Engineer: What surface does the binder cover on this YCII-related domain-containing protein from Pseudomonadota?

The target sequence: MLYAVLFTDNLQSASARGRLMPEHLAFLHAHREHIQAAGPLLETSNEQSAGGLWLVEADSADRVLQLVHDDPFWPSGLRESFRILQWRQVFVRDSNGSIA

The starting minibinder: SEEEELIEIYFIAFRYIIEEVERGELSEEEVVEILKRMPKEVLREFAKKIIEEYRDSPYYEELLEIALKLIEKALEEQ

A model of the two together, with the target as the first chain:
């Protein structure tokens, strides 16, 4: 099943992003069979940080939750909260145009 | 390879690290400790990649001097 994970970042977090970025990227790479895409979201008006987004292929929401908790960004407190949502893709370009 | 993978991970991460140093949000000593986590031979190859990519980048070219200072210090301390 395909999931979207929406992160809200902790605005009062110390500047931990650079310090943890190698471990965070190593974590994402180690789980690339599940984590299909990941990255920061930015406000379009001023490019300020607006949290993060993951696209995850997993067998259950509980599996996605384990990935969220195992990411160094979570126990460090850089993330304030998250939402795990199932994403049912109705349209994907360069497919047969079939409804999923 | 595992070494090429590690170089790529650190190269991507270093964009955030070097900008935070430049803004005073991360100390130079902390960055040296981060860089020392790479094996010495990997850190040498990482340095070559930084030189190559930053020299031709309008934005990162300005940061090359401090990046090399920190890498050199990390190599000396290993």
């Amino acid at each position: 099943m395909l999931y979207a994970v929406l992160f809200t970042d902790n605005l009062q977090s110390a500047s931990a992003r650079g310090r943890l970025m190698p471990e965070h990227l190593a974590f994402l790479h180690a789980h690339r069979e599940h984590i299909q895409a990941a990255g920061p979201l930015l406000e379009t008006s001023n490019e300020q940080s607006a949290g993060g987004l993951w696209l995850v292929e997993a067998d259950s929401a509980d599996r996605v939750l384990q990935l969220v908790h195992d990411d160094p960004f979570w126990p460090s407190g850089l993330r304030e909260s998250f939402r795990i949502l199932q994403w049912r893709q109705v349209f994907v370009r360069d497919s047969n145009g079939s409804i999923a | 390879s595992e070494e090429e993978e590690l170089i790529e991970i650190y190269f991507i991460a270093f964009r955030y690290i070097i900008e935070e140093v430049e803004r005073g949000e991360l100390s130079e000593e902390e960055v040296v400790e981060i860089l020392k986590r790479m094996p010495k031979e990997v850190l040498r190859e990482f340095a070559k990649k930084i030189i190559e990519e930053y020299r031709d980048s309008p934005y990162y070219e300005e940061l090359l001097e401090i990046a090399l200072k920190l890498i050199e210090k990390a190599l000396e301390e290993q």

Analyst: Mostly a helical stretch. The binder's first helix lies along the target's Gly18, Met21, Pro22, Leu25, Ala26 and His29, while its second forms salt bridges with the target's Arg19 and Glu23. Every structure and binding effect here is a computed prediction, not a measurement.

Engineer: Each step mutates the binder and is compared with the incumbent, the best design so far. What about valine in place of Ile9 and lysine in place of Arg37?

Analyst: That scores far below the start. Ile9, in the first helix, rests on the target's Pro22 and Ala26; Arg37, in the second, pairs with its Glu23. Lysine keeps the charge, but the variant has no reliable pose to explain the drop.

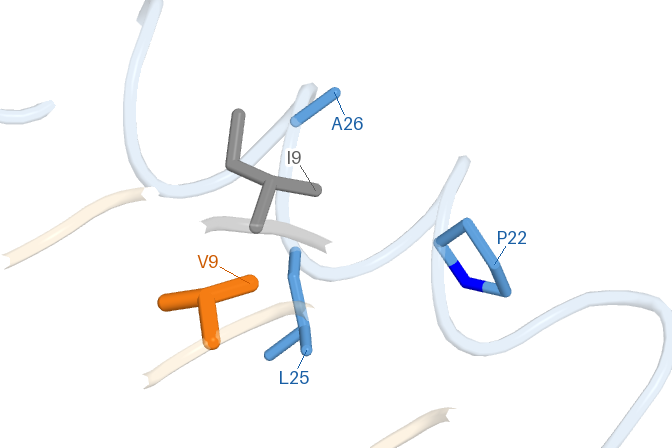
Valine in place of Ile9 near the target's Pro22, Leu25 and Ala26, with old side chains gray, new ones orange and target residues blue. Only one of the repeated predictions is pictured each time, with dashes for its possible hydrogen bonds; only those that persist from model to model count as bonds in the text.

Engineer: Valine in place of both Ile9 and Ile34?

Analyst: It ranks far lower. Val9 keeps isoleucine's contacts, and Val34, in the second helix, settles against the target's Arg19. However, binder Glu5 loses its hydrogen bond and packing with the target's His29, which may loosen that end.

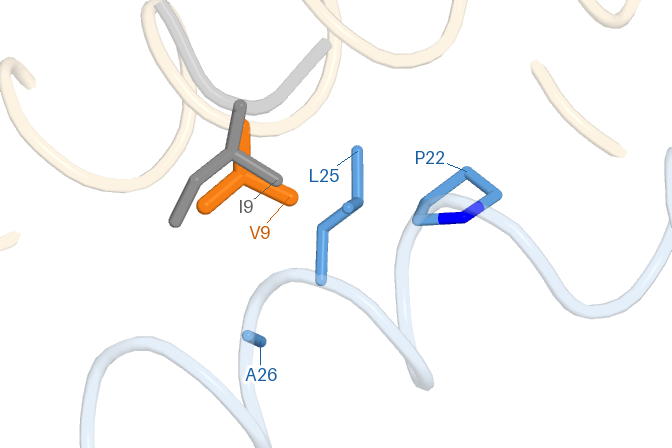
Valine in place of Ile9 beside the target's Pro22, Leu25 and Ala26.

Engineer: Valine in place of Ile9, with asparagine in place of Ile17?

Analyst: The modelled interaction gets much weaker. Val9 shifts from the target's Ala26 to Leu25. Asn17 trades packing on the target's Gly18 and Pro22 for a hydrogen bond to the Gly18 backbone. Binder Glu20 loses its bond to that backbone, and Glu5 again leaves the target's His29.

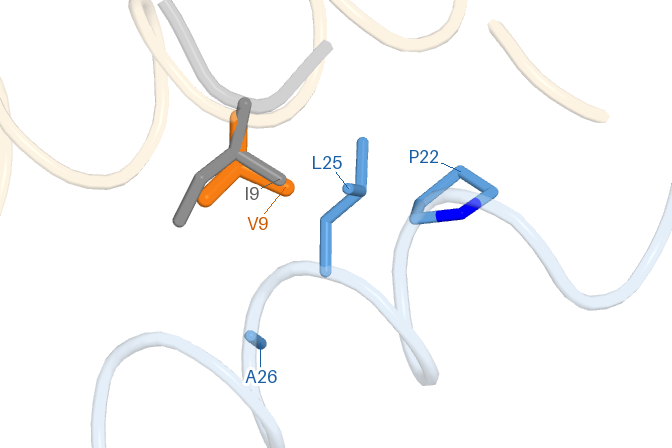
Valine in place of Ile9, with the target's Pro22, Leu25 and Ala26.

Engineer: Tyrosine in place of Glu25 and threonine in place of Arg37?

Analyst: This is expected to hurt badly. Glu25, in a binder loop, only grazes the target's Ser15. Threonine cannot replace arginine's salt bridge, a possible cause, though the variant's placement is too uncertain to tell.

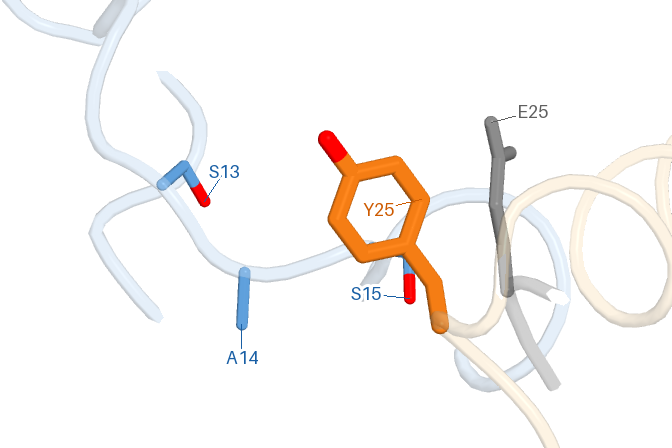
Tyrosine in place of Glu25, overlaid on the earlier design's pose, near the target's Ser13, Ala14 and Ser15.

Engineer: Asparagine in place of Glu20 and leucine in place of Glu25?

Analyst: They score well below the incumbent. Leu25 gains packing on the target's Ala14 and Ser15, but the shorter Asn20 loses the hydrogen bond to its Gly18. Removing two acids near the target's arginines may also cost attraction.

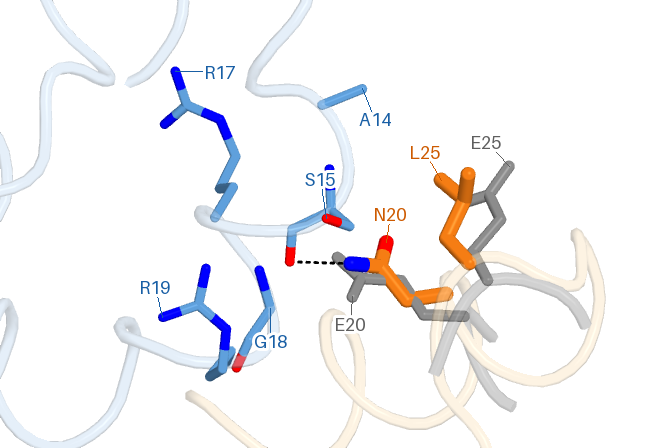
Asparagine in place of Glu20 and leucine in place of Glu25, by the target's Ala14, Ser15, Arg17, Gly18 and Arg19.

Engineer: Tyrosine in place of both Glu25 and Glu30?

Analyst: That is expected to reduce affinity sharply. Glu30, in the second helix, forms a salt bridge with the target's Arg19, which a neutral ring cannot do. No dependable pose shows where either tyrosine goes.

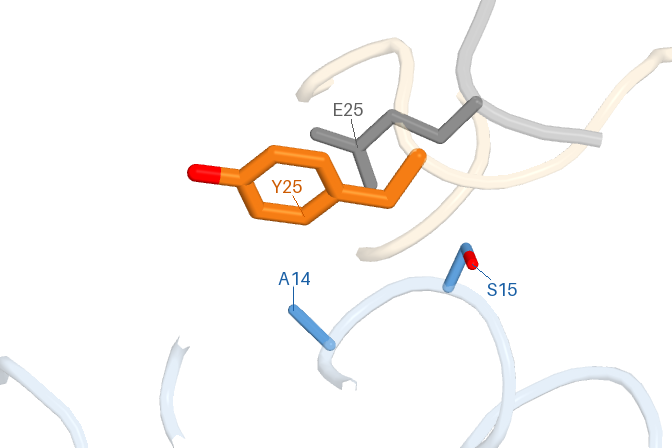
Tyrosine in place of Glu25 near the target's Ala14 and Ser15.

Engineer: Glutamine in place of Ile12 and asparagine in place of Ile17?

Analyst: This ranks far higher and becomes the incumbent. Gln12 leans on the target's Leu25, as isoleucine does. Asn17 both packs and hydrogen-bonds at the target's Gly18, where the lack of a side chain leaves backbone accessible to an amide. Binder Glu20 loses its bond there, Glu30 switches from the target's Arg19 to Ser15, and binder Arg23 bonds to the backbone of the target's Glu47. Asn17 also appears in a losing pair, so the credit belongs to the combination.

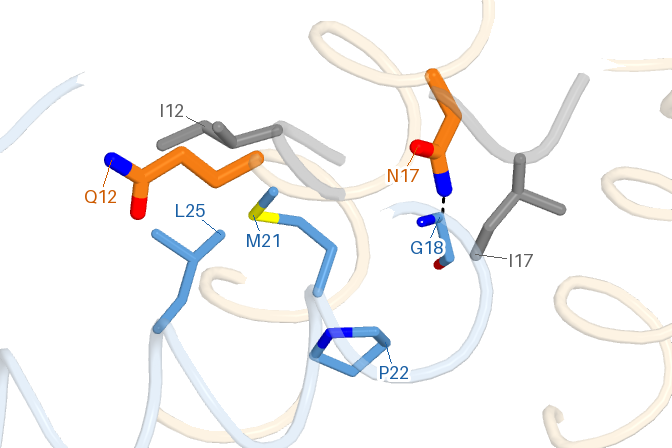
Glutamine in place of Ile12 and asparagine in place of Ile17, with the target's Gly18, Met21, Pro22 and Leu25.

Engineer: On that design, leucine in place of Tyr10 and methionine in place of Arg37?

Analyst: The modelled interaction gets weaker. Leu10 preserves tyrosine's contact with the target's Pro22. Uncharged Met37 gives up both the salt bridge to the target's Glu23 and a hydrogen bond to its Arg19 backbone, plausibly the main cost.

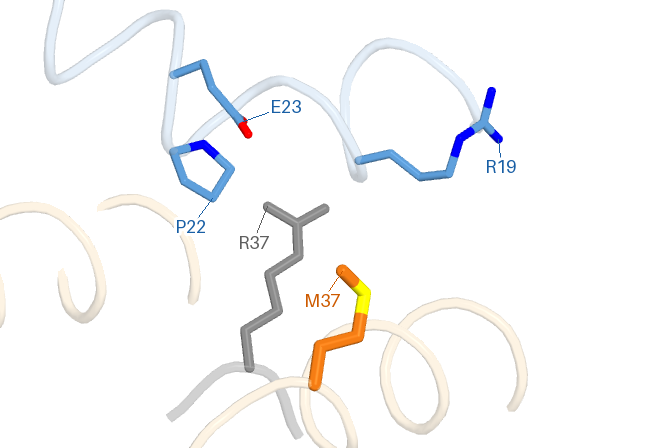
Methionine in place of Arg37 near the target's Arg19, Pro22 and Glu23.

Engineer: Glutamine in place of Glu5 and arginine in place of Glu30?

Analyst: The pair scores far below the incumbent. Glu5 only brushes the target's His29 here, and Gln5 makes no lasting contact. Arg30 still bonds to the target's Ser15 but no longer packs there, and its charge may sit poorly near the target's Arg19. Binder Arg23 also loses its backbone bond, and new polar contacts elsewhere apparently do not compensate.

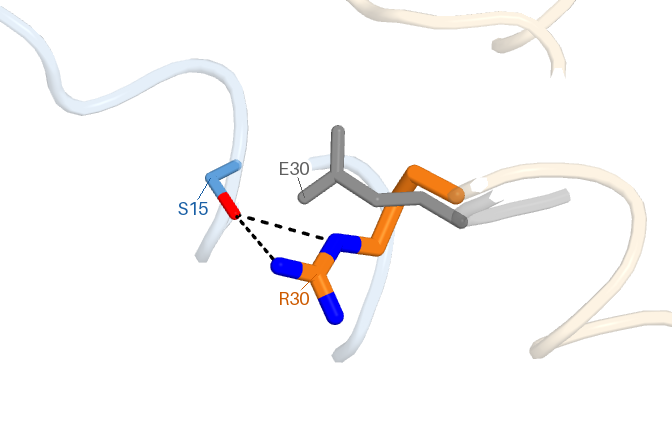
Arginine in place of Glu30 beside the target's Ser15.

Engineer: Leucine in place of Ala13 and glutamine in place of Leu26?

Analyst: These are expected to hurt greatly. Ala13 nestles against the target's Met21 and Pro22, and Leu26, in the loop, covers its Gly18. Crowding at the first site or lost hydrophobic cover at the second could be responsible, but no trustworthy pose emerges.

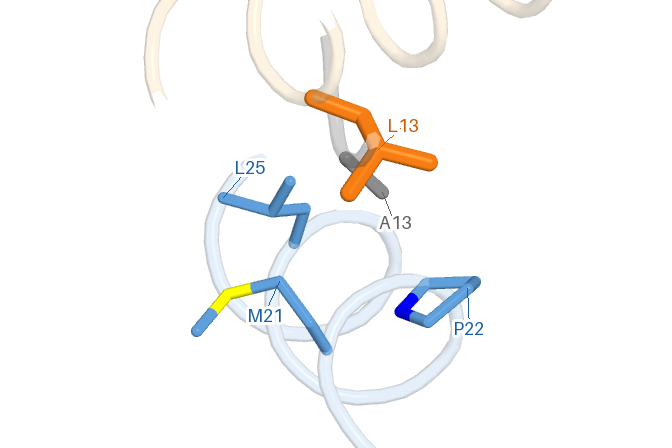
Leucine in place of Ala13 near the target's Met21, Pro22 and Leu25.

Engineer: Arginine in place of Gln12 and serine in place of Arg37?

Analyst: The variant ranks much lower. Arg12 hardly reaches the target's Leu25, and little Ser37 keeps neither of arginine's polar links. Binder Arg23 and Leu26 lose their contacts too, suggesting a wider loosening.

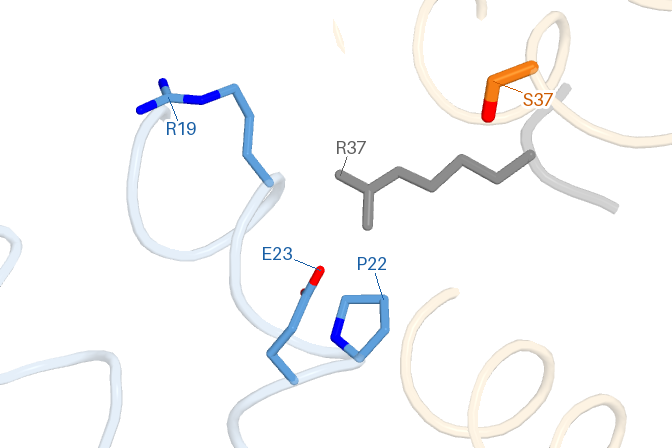
Serine in place of Arg37 near the target's Arg19, Pro22 and Glu23.

Engineer: Valine in place of Ile9 and phenylalanine in place of Met38?

Analyst: Together they are expected to enhance affinity, and both carry forward. Val9 keeps the target's Leu25 and Ala26 while exchanging Pro22 for His29. Met38, in a loop, has no stable contact, whereas Phe38 lies against that proline. Aromatic rings suit proline, so phenylalanine may cover what valine vacates, though neither mutation is isolated.

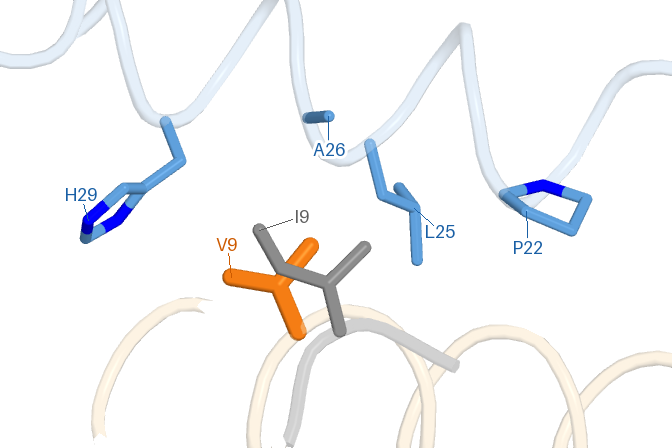
Valine in place of Ile9 among the target's Pro22, Leu25, Ala26 and His29.

Engineer: Isoleucine in place of Val9 and leucine in place of Phe38?

Analyst: That scores below the new incumbent. Ile9 adds contact with the target's Pro22, but Leu38 fails to hold it, and binder Glu5 loses the target's His29. Hydrophobicity alone seems insufficient at position 38.

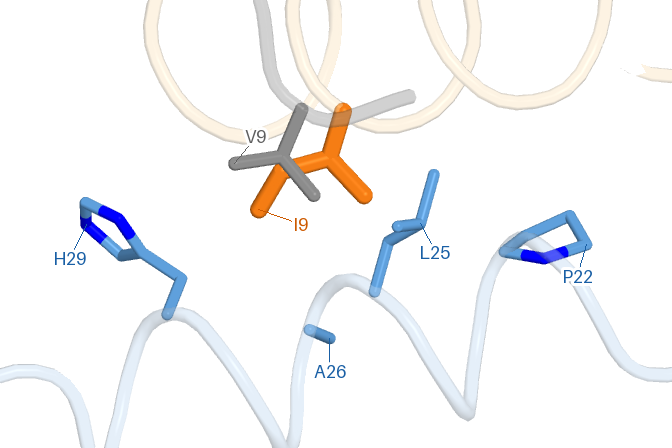
Isoleucine in place of Val9 among the target's Pro22, Leu25, Ala26 and His29.

Engineer: Leucine in place of Ile34 and lysine in place of Phe38?

Analyst: The modelled interaction gets far weaker. Leu34 keeps the target's Arg19 but drops Gly18, and Lys38 leaves its Pro22. Binder Glu5 and Val9 both lose the target's His29. These losses appear to outweigh new polar contacts from binder Glu20 and Glu25.

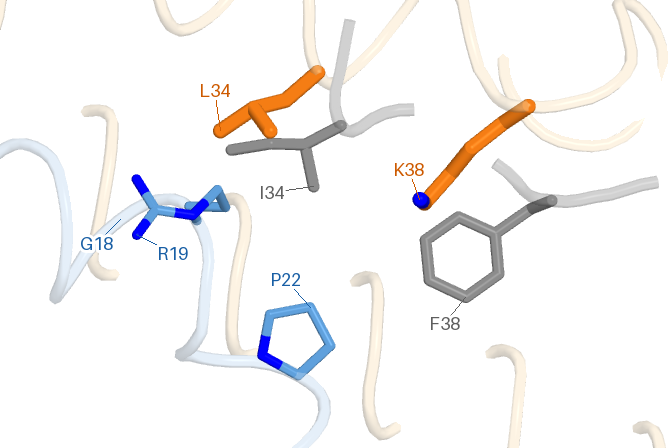
Leucine in place of Ile34 and lysine in place of Phe38, by the target's Gly18, Arg19 and Pro22.

Engineer: Proline in place of Asn17 and aspartate in place of Glu30?

Analyst: It ranks far lower, with no credible pose. Proline cannot donate asparagine's hydrogen bond to the target's Gly18 and may kink the first helix. Aspartate may be too short to reach the target's Ser15.

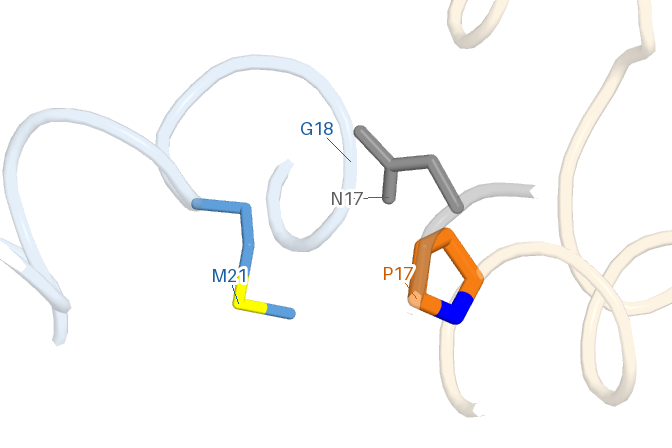
Proline in place of Asn17 near the target's Gly18 and Met21.

Engineer: Aspartate in place of Glu5 and lysine in place of Tyr16?

Analyst: A large reduction in affinity is expected. Glu5 bonds to the target's His29, and Tyr16 lies against its Arg17 and Met21. Shortening the acid and swapping the ring for a positive charge could spoil both sites, but the pose is unresolved.

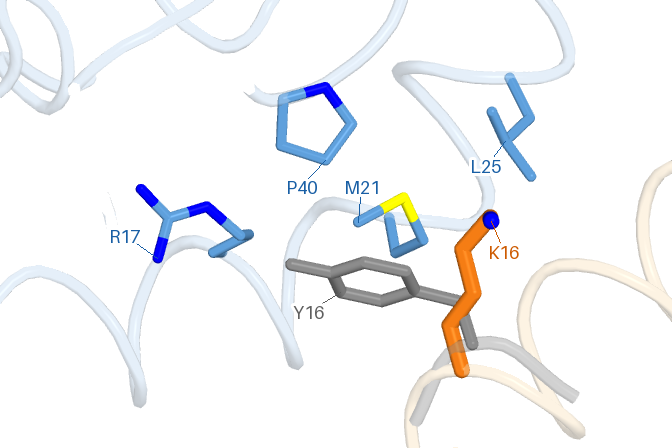
Lysine in place of Tyr16 near the target's Arg17, Met21, Leu25 and Pro40.

Engineer: Which design comes out best?

Analyst: The one carrying Val9, Gln12, Asn17 and Phe38. It scores far above the start, with a confidently predicted interface.

Its sequence: SEEEELIEVYFQAFRYNIEEVERGELSEEEVVEILKRFPKEVLREFAKKIIEEYRDSPYYEELLEIALKLIEKALEEQ

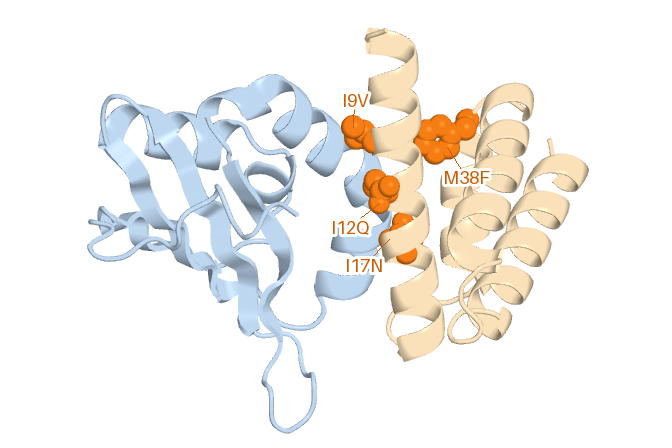
The final complex, target pale blue and binder pale orange, with side chains that differ from the start as orange spheres.

Engineer: So what does this target want from a binder?

Analyst: The predictions favor a nonpolar center: small Ala13 and aromatic Tyr10, Tyr16 and Phe38 around the target's Met21 and Pro22, Val9 by its Leu25 and Ala26, and Leu26 and Ile34 over its Gly18. Around that, they favor polar side chains of suitable reach: Glu5 to the target's His29, Asn17 (accompanied by Gln12) to its Gly18 backbone, Arg23 to its Glu47 backbone, Glu30 to its Ser15, and Arg37 to its Glu23.

They disfavor replacing binder Arg37, Glu30 or Phe38, bulk at position 13, and proline in the first helix. Since mutations come in pairs, each preference is an inference, and Val9 and Asn17 show how much the accompanying changes can matter.